A phenylalanine on a loop near the N terminus stands out in the binding site of this target, a ChrR-like cupin domain-containing protein from Roseovarius. The site also takes in a nonpolar patch on the strands and a loop bearing histidines and an aspartate.

Target sequence: MSDPFQPTRGVTTLDRPASGTAYLNQSSVDWQETGTTGFETKPLYQSASGEMTMLMKIAPGAVSEAHAHDTVEEIYVLEGSFFDDENSYEAGDLIIRAPGAVHTAGSKSGALVLLKFSPA

Starting design, a helical minibinder of 94 residues: QTLEELIEARARRLARRYDSEKDFLRAAYRFMRRLEEIGEEEVEGLDGEERELVRRFKRAVRAARRSGLLNYFAVQRAFFRIAARAWRRVKREQ

Predicted complex (target, then binder):
Amino acid sequence: MSDPFQPTRGVTTLDRPASGTAYLNQSSVDWQETGTTGFETKPLYQSASGEMTMLMKIAPGAVSEAHAHDTVEEIYVLEGSFFDDENSYEAGDLIIRAPGAVHTAGSKSGALVLLKFSPA
Amino acid sequence: QTLEELIEARARRLARRYDSEKDFLRAAYRFMRRLEEIGEEEVEGLDGEERELVRRFKRAVRAARRSGLLNYFAVQRAFFRIAARAWRRVKREQ
């Protein structure tokens, strides 16, 4: 029914400050559904150059379909456990994916992760 | 013919070249990148169906980028969902 190739309304995030420091507390941001069952995000920052920072919450037992990004993706596990099709990760682990790395994402027990996407 | 149908038809042809889903999805990533990166001069030389695919995918990507990175990521996820479906259909036929 909906066309997945039509854009939806964007979200408000921090922008890159022209000078000094910008700040927000993530508790002021609402969780948003992603279209993938069990995955919600809080977009926190994005820049005109293509950077993005967000939190992602993964429900227990949720697994995404495989995909890849054209960006460098950094994933820091804040709480719980996180897995892809190659490894399992725990709180405190940092994962870095090269552009084009095909992966799934999931959690057995539920997870909270911080995501950073950067242009290659 | 929808953009989804154009992508699926091409992805099915690509899938027949691979025995591994992961290798296919890596190739699908390269295919997606080519659709975005192909220049206007080269587009003019493509056959009609491939030219239409390129033009429509580029339009979708441009619209998504203008509205924010989350929309661009949604386009990418949709592409991979279609590719995975194409793989499953080809594999079922074999």
């Amino acid at each position: 029914m909906s066309d997945p190739f039509q854009p939806t309304r964007g979200v408000t995030t921090l922008d890159r400050p022209a000078s000094g420091t910008a700040y927000l507390n993530q508790s002021s941001v609402d969780w948003q559904e992603t279209g993938t069952t069990g995955f919600e995000t809080k977009p926190l920052y994005q820049s005109a150059s293509g950077e993005m920072t967000m939190l992602m919450k993964i429900a227990p037992g949720a697994v995404s379909e495989a995909h890849a990004h054209d960006t460098v993706e950094e994933i820091y596990v804040l709480e719980g456990s996180f897995f892809d099709d190659e490894n399992s990760y725990e709180a405190g682990d940092l994962i870095i994916r090269a552009p084009g790395a095909v992966h799934t994402a999931g959690s057995k027990s539920g997870a909270l992760v911080l995501l950073k996407f950067s242009p290659a | 013919q929808t953009l989804e149908e154009l992508i699926e038809a091409r992805a099915r042809r690509l899938a027949r070249r691979y025995d591994s889903e992961k290798d296919f999805l890596r190739a699908a990533y390269r295919f997606m990148r080519r659709l975005e990166e192909i220049g206007e001069e080269e587009v003019e030389g493509l056959d009609g169906e491939e030219r239409e695919l390129v033009r429509r995918f580029k339009r979708a990507v441009r619209a998504a980028r203008r509205s924010g990175l989350l929309n661009y990521f949604a386009v990418q996820r949709a592409f991979f969902r279609i590719a995975a479906r194409a793989w499953r259909r080809v594999k079922r036929e074999q």

All structures here are predicted, and every binding outcome is computed from their interfaces rather than measured.

At the start, binder Leu3, Ile7, Ala60, Val75, Ala78 and Ile82 surround that phenylalanine, target Phe5. The binder's fifth helix also lies against target Met52 and Phe117, while its second, fourth and fifth helices all reach target Asp70.

The first variant is I7N+Q76L, predicted to bind far more weakly than the starting design. Binder Ile7 rests against target Phe5, and binder Gln76 hydrogen-bonds to target Asp70. The variant cannot be placed reliably, but it plausibly mismatches both sites, with a polar amide beside an aromatic ring and a hydrocarbon beside a carboxylate.

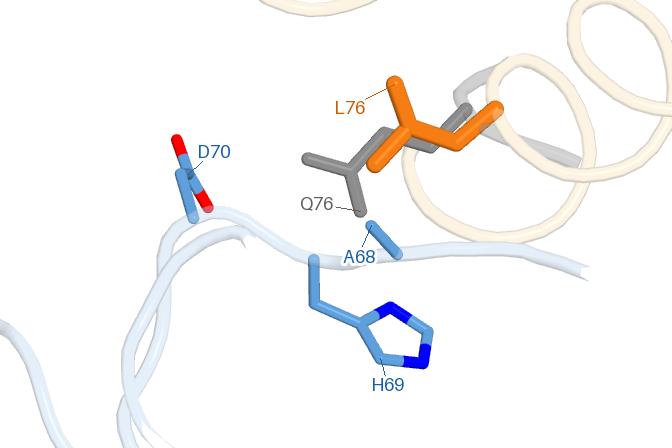
Q76L, with the old side chain in gray, the new one in orange, and target Ala68, His69 and Asp70 in blue. In every panel, a dashed line is a polar contact in that particular model; the discussion ignores those that don't recur across predictions.

Y29T+Q76H+F80L greatly weakens predicted binding. In the starting design, Tyr29 covers target Ala68, Asp70 and Gly100, Phe80 lies on target His67 and Ala68, and Gln76 bonds to target Asp70. No dependable complex emerges. Removing both large rings may leave this target loop poorly covered, though the histidine could share the blame.

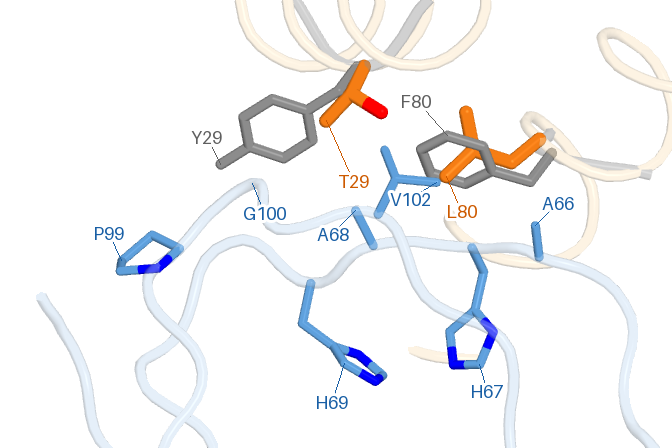
Y29T and F80L, laid onto the earlier design's pose, near target His67, Ala68 and Gly100.

Against the target, the A64L+V75L+Q76R form is computed to perform far worse than the starting design. Binder Ala64 only grazes target Pro7, and binder Val75 touches target Phe5. An arginine at binder position 76 could in principle pair with target Asp70, but the variant's placement is too uncertain to tell. All three side chains grow, so crowding is one possible cause.

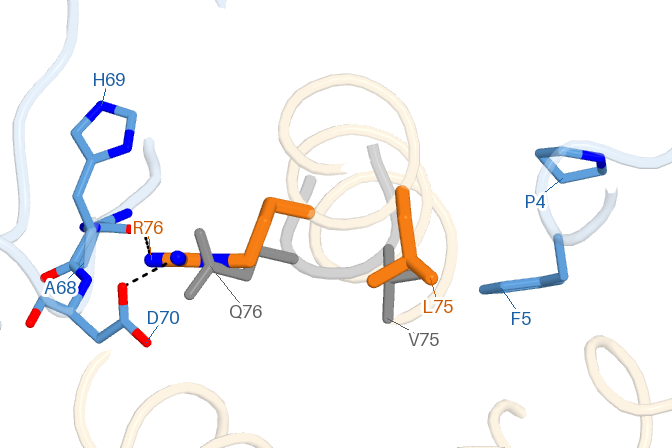
Q76R and V75L, with target Pro4, Phe5, His69 and Asp70.

The predicted effect of A63M+Y72H+F73V on binding is negative. Originally, binder Ala63 meets target Pro7, binder Tyr72 hydrogen-bonds to target Asp70, and binder Phe73 leans on target Phe117. The shorter histidine and valine may fall short of those partners, although there is no trustworthy structure to confirm it.

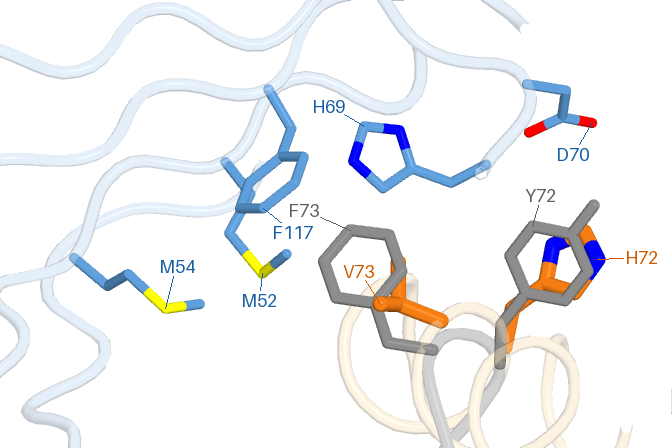
F73V and Y72H, with target Met52, Met54, Asp70 and Phe117.

Swapping in S67Y+G68T is expected to leave an about equally good binder. Binder Ser67 and Gly68 hardly reach the target, whereas the new tyrosine lies against target Pro7 and Arg9 and the threonine against target Gly10. This added contact brings no evident gain, and the starting design is kept.

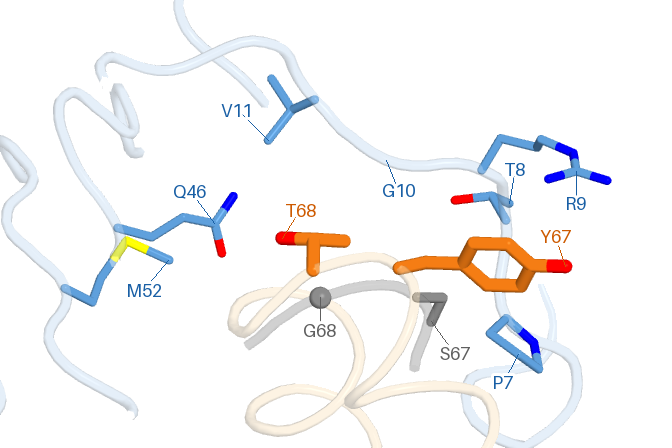
S67Y and G68T beside target Pro7, Arg9, Gly10 and Gln46.

In the predictions, the I7M+N71L variant looks like a worse binder than the starting design. Binder Ile7 adjoins target Phe5, while binder Asn71 sits on target Pro7 and Thr8 and hydrogen-bonds to the threonine's backbone and side chain. The new contacts are unresolved, but a leucine side chain cannot form those bonds, which may explain the decline.

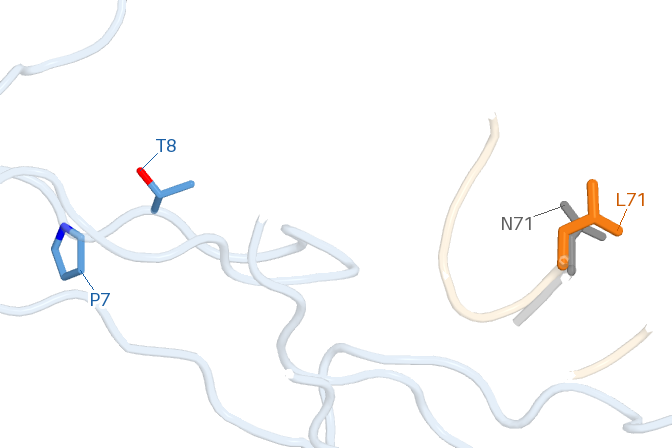
N71L beside target Pro7 and Thr8.

Next is K22I+F57V+L69F, modelled as binding far more weakly than the starting design. Binder Lys22 forms salt bridges with target Asp85 and Glu86, binder Phe57 skims target Phe5, and binder Leu69 fits against target Gly50 and Met52. The variant finds no convincing fit. The lost charge, the smaller residue at 57 or the rigid ring at 69 could each contribute.

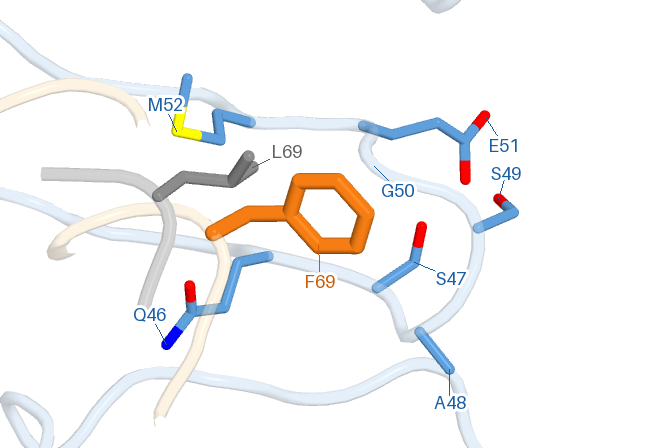
L69F near target Gln46, Gly50 and Met52.

E4Y+N71M+F80Y sharply weakens computed binding. Binder Glu4 is peripheral to target Phe5. Methionine at 71 gives up the amide that bonds to target Thr8, and tyrosine at 80 adds a hydroxyl to the ring lying on target His67 and Ala68. With the variant's position in doubt, these effects cannot be separated.

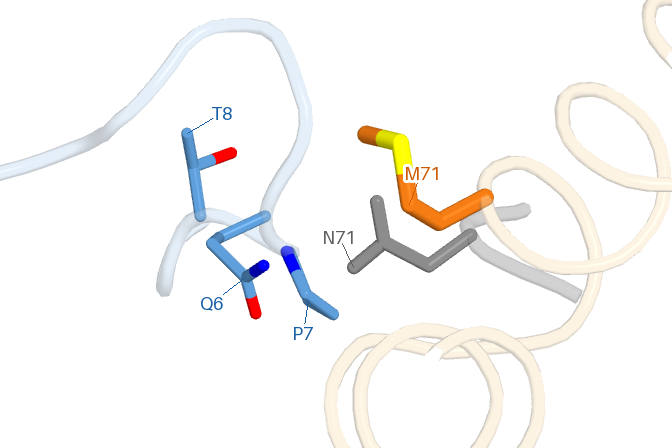
N71M near target Gln6, Pro7 and Thr8.

The A60T+N71T form is predicted to perform worse than the starting design. Binder Ala60 borders target Phe5, and binder Asn71 bonds to target Thr8. No reliable arrangement is found for the threonines. Threonine is polar but branched and shorter than asparagine, so position 71 may need a particular reach as well as polarity.

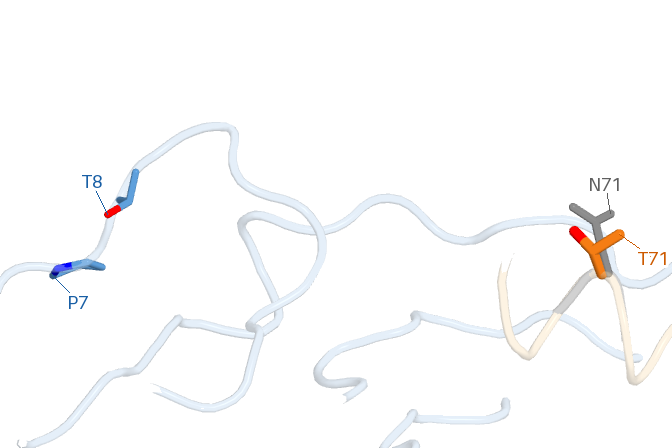
N71T with target Pro7 and Thr8.

The modelled effect of L25W+A74G+F79M on binding is negative. Binder Leu25 contacts target Val102, binder Phe79 just brushes target Phe5, and binder Ala74 has no lasting partner. Tryptophan may be too bulky and glycine may loosen the fifth helix, but the complex is too uncertain to show either.

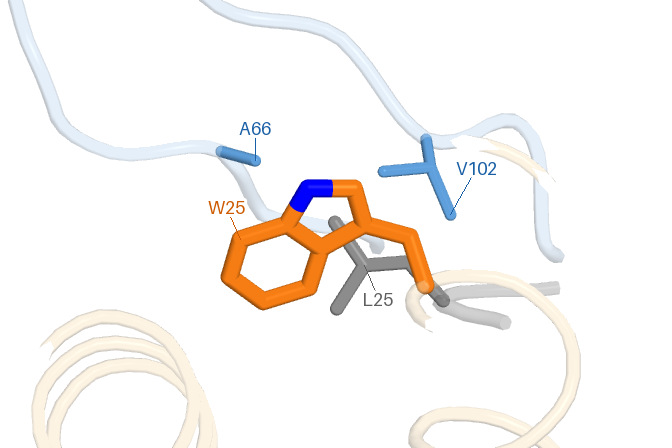
L25W beside target Ala66 and Val102.

Swapping in E4A+L69M+F73L is predicted to give a stronger binder. Binder Met69 keeps the backbone hydrogen bond to target Gln46 and the contact with target Gly50 and Met52. Binder Leu73 still meets target Phe117, and position 4 stays at the fringe of target Phe5. Elsewhere, binder Gln76 gains a bond to the backbone of target Asp70, and binder Leu70 leaves target Pro43. The more pliable side chains may seat the helix better on the strands. This variant becomes the best design so far.

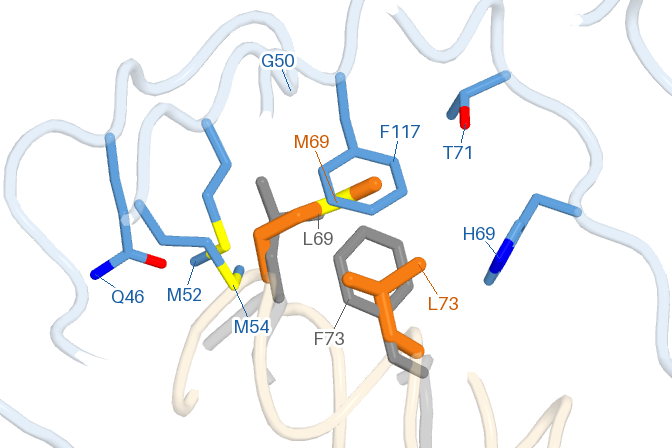
L69M and F73L, with target Gln46, Gly50, Met52 and Phe117.

As modelled, the A4E+V43E variant looks neither better nor worse than the best design so far. Neither glutamate holds a contact with the target. Binder Lys22 gains a bond to the backbone of target Val102 and binder Ala60 meets target Phe5, while binder Met69 slips off target Gly50. The variant is not kept, but its reversal of E4A suggests that the preceding gain owes more to positions 69 and 73.

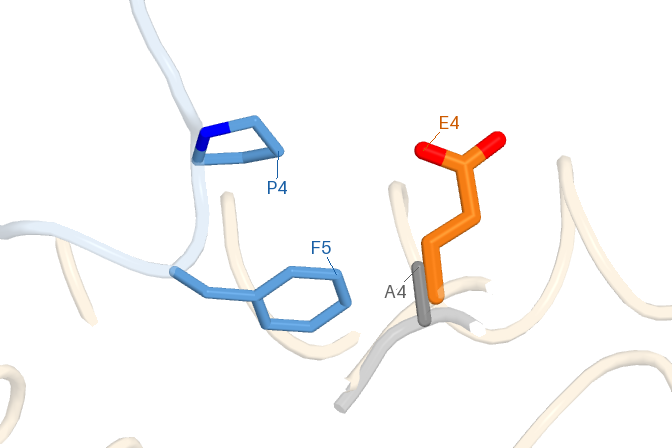
A4E near target Pro4 and Phe5.

With K22M+N71K, the binder is expected to bind more weakly than the best design so far. Binder Met22 still touches target Val102 but loses the salt bridges to target Asp85 and Glu86. Binder Lys71 still touches target Pro7 but loses the hydrogen bonds to target Thr8. Since the packing survives, the missing polar interactions are the likely cost.

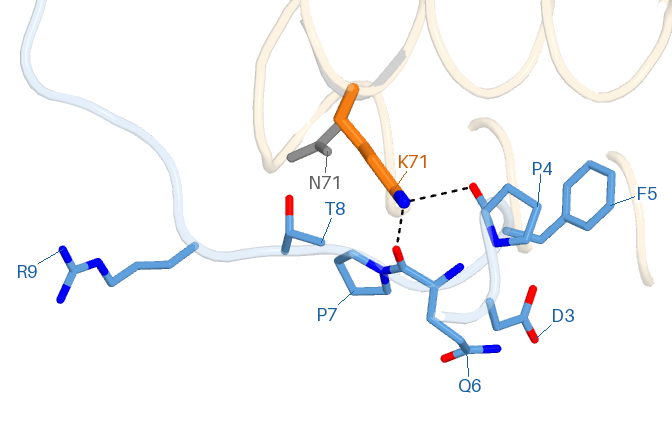
N71K beside the target loop from Asp3 to Arg9.

L73V+Q76H greatly weakens modelled binding. Binder Leu73 reaches target Phe117, and binder Gln76 bonds to the backbone of target Asp70. The variant has no well-defined placement. Valine is shorter and less suited to a helix, and histidine may not reproduce glutamine's geometry. Both appear in earlier losing variants, though never alone.

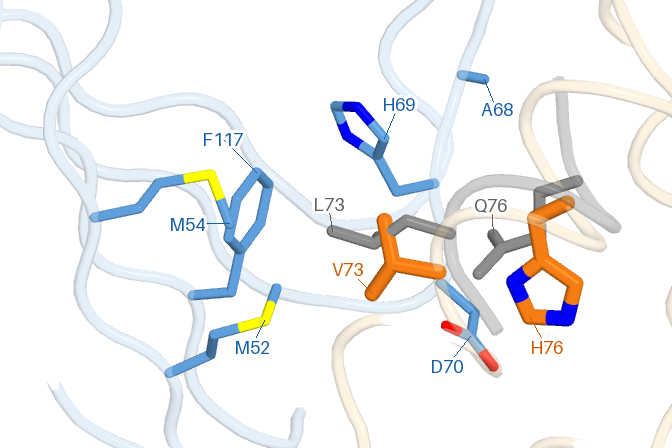
L73V and Q76H, with target His69, Asp70 and Phe117.

The N71L+A78M form is computed to perform worse than the best design so far. Binder position 71 loses its hold on target Pro7 and Thr8, and position 78 loses target Phe5. Binder Leu3, Ile7 and Ile82 also part from that ring. The target's N-terminal loop seems to disengage, perhaps because its hydrogen bonds are gone or because methionine takes up the room the phenylalanine needs.

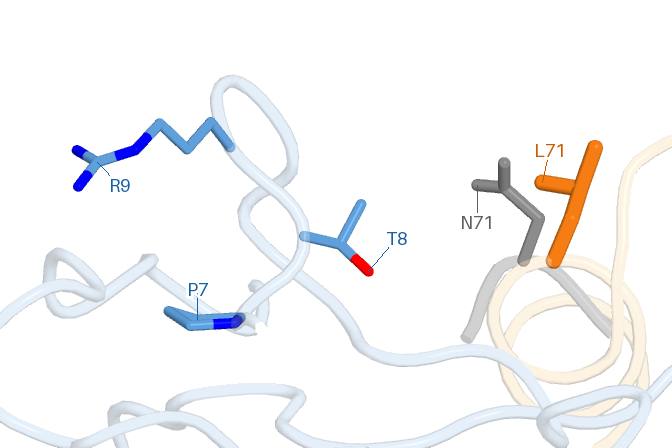
N71L with target Pro7, Thr8 and Arg9.

The predicted effect of K22R+E37R+Q76E on binding is positive. Binder Glu76 keeps the bond to the backbone of target Asp70 and now also rests against and hydrogen-bonds to target His69, whose ring is a natural partner for a carboxylate. Binder Arg37, at a previously idle position, takes over from binder Arg33 in a salt bridge to target Asp70. Binder Arg22 gives up the lysine's salt bridges and only grazes target Glu86, so those bridges appear dispensable here.

Elsewhere, binder Arg81 gains a salt bridge to target Glu65, binder Leu70 regains target Pro43, and binder Met69 loses target Gly50. The new polar network probably accounts for the gain, and all three substitutions are carried forward.

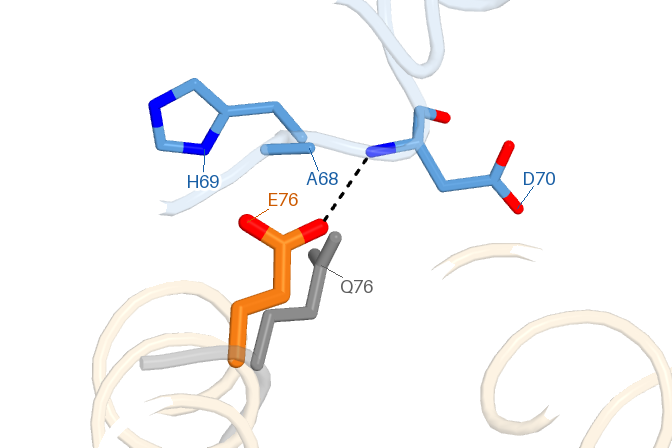
Q76E beside target Ala68, His69 and Asp70.

Swapping in I7V+S67E is expected to make a stronger binder. Binder Val7 keeps the contact with target Phe5, and binder Phe57 now settles against that ring too. Binder Glu67 hydrogen-bonds to the backbone of target Gly10, which serine scarcely reaches. Binder Asn71 loses its bond to the side chain of target Thr8 but retains the backbone one. Either the new anchor or the repacking could explain the gain, and both substitutions are kept.

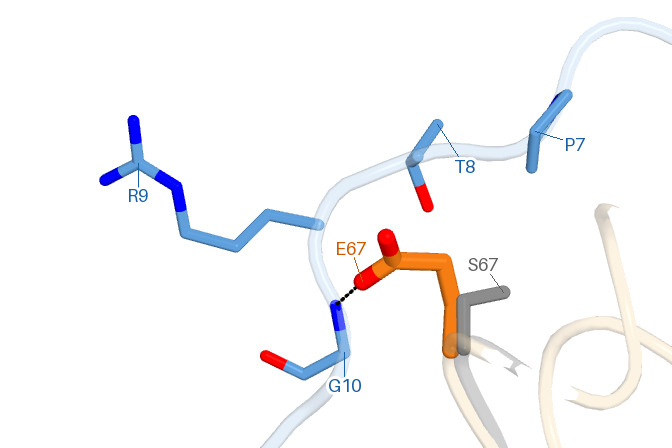
S67E near target Pro7, Thr8, Arg9 and Gly10.

In the predictions, the E67S+L73F+F79W variant looks like a far worse binder than the best design so far. Binder Ser67 loses the bond to target Gly10, and binder Trp79 remains marginal to target Phe5. Binder Phe73 spreads beyond target Phe117 onto target Met54 and His69, while target Asp70 trades binder Arg37 for binder Arg33 and Arg65. The larger ring at 73 may disturb the neighbouring polar network, though the contacts do not fully explain so large a drop.

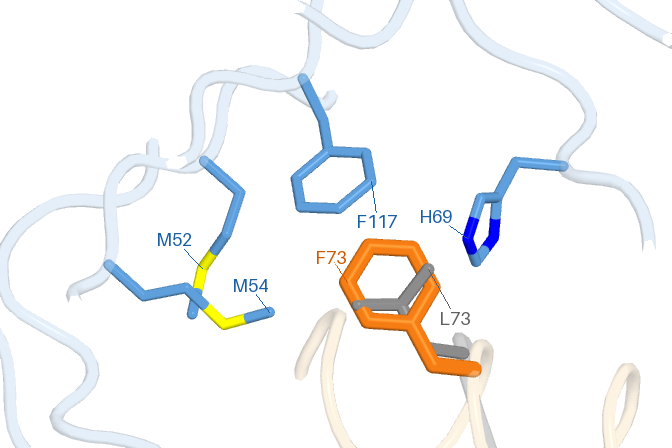
L73F among target Met52, Met54, His69 and Phe117.

The best design overall carries E4A+I7V+K22R+E37R+S67E+L69M+F73L+Q76E. It is predicted to bind far better than the starting design, and its interface is modelled with confidence.

Final sequence: QTLAELVEARARRLARRYDSERDFLRAAYRFMRRLERIGEEEVEGLDGEERELVRRFKRAVRAARREGMLNYLAVERAFFRIAARAWRRVKREQ

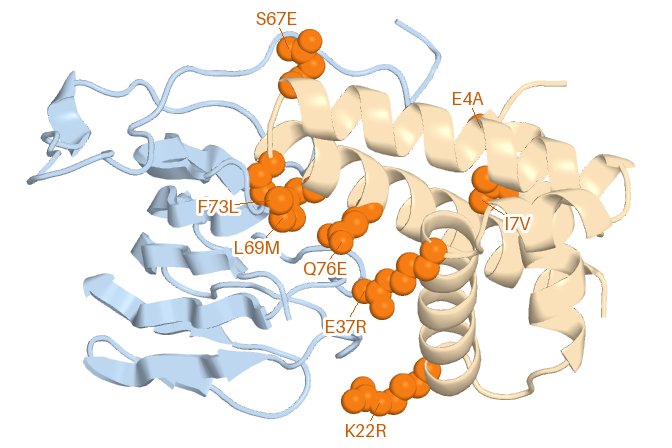
The final complex, with the target in pale blue, the binder in pale orange and the side chains that differ from the start as orange spheres.

The predictions favor a binder that encloses target Phe5 in a nonpolar pocket, built here from binder Leu3, Val7, Phe57, Val75, Ala78 and Ile82. They also favor polar side chains that reach the backbone of the same loop, with binder Asn71 at target Thr8 and binder Glu67 at target Gly10. Over the strands, they favor nonaromatic hydrophobic residues, with binder Met69, Leu70 and Leu73 covering target Pro43, Met52 and Phe117.

Along the target loop from His67 to Asp70, the favored design combines the rings of binder Tyr29 and Phe80 with well-placed charges: binder Glu76 for target His69, binder Arg37 for target Asp70 and, nearby, binder Arg81 for target Glu65. The variants predicted to bind worse include all those that replace binder Asn71, put leucine, histidine or arginine at 76, put valine at 73 or restore phenylalanine there, or enlarge binder Val75 or Ala78. Because every substitution comes with others, these are preferences inferred from combinations, and they suggest that shape and hydrogen-bond geometry matter more to this target than added contact alone.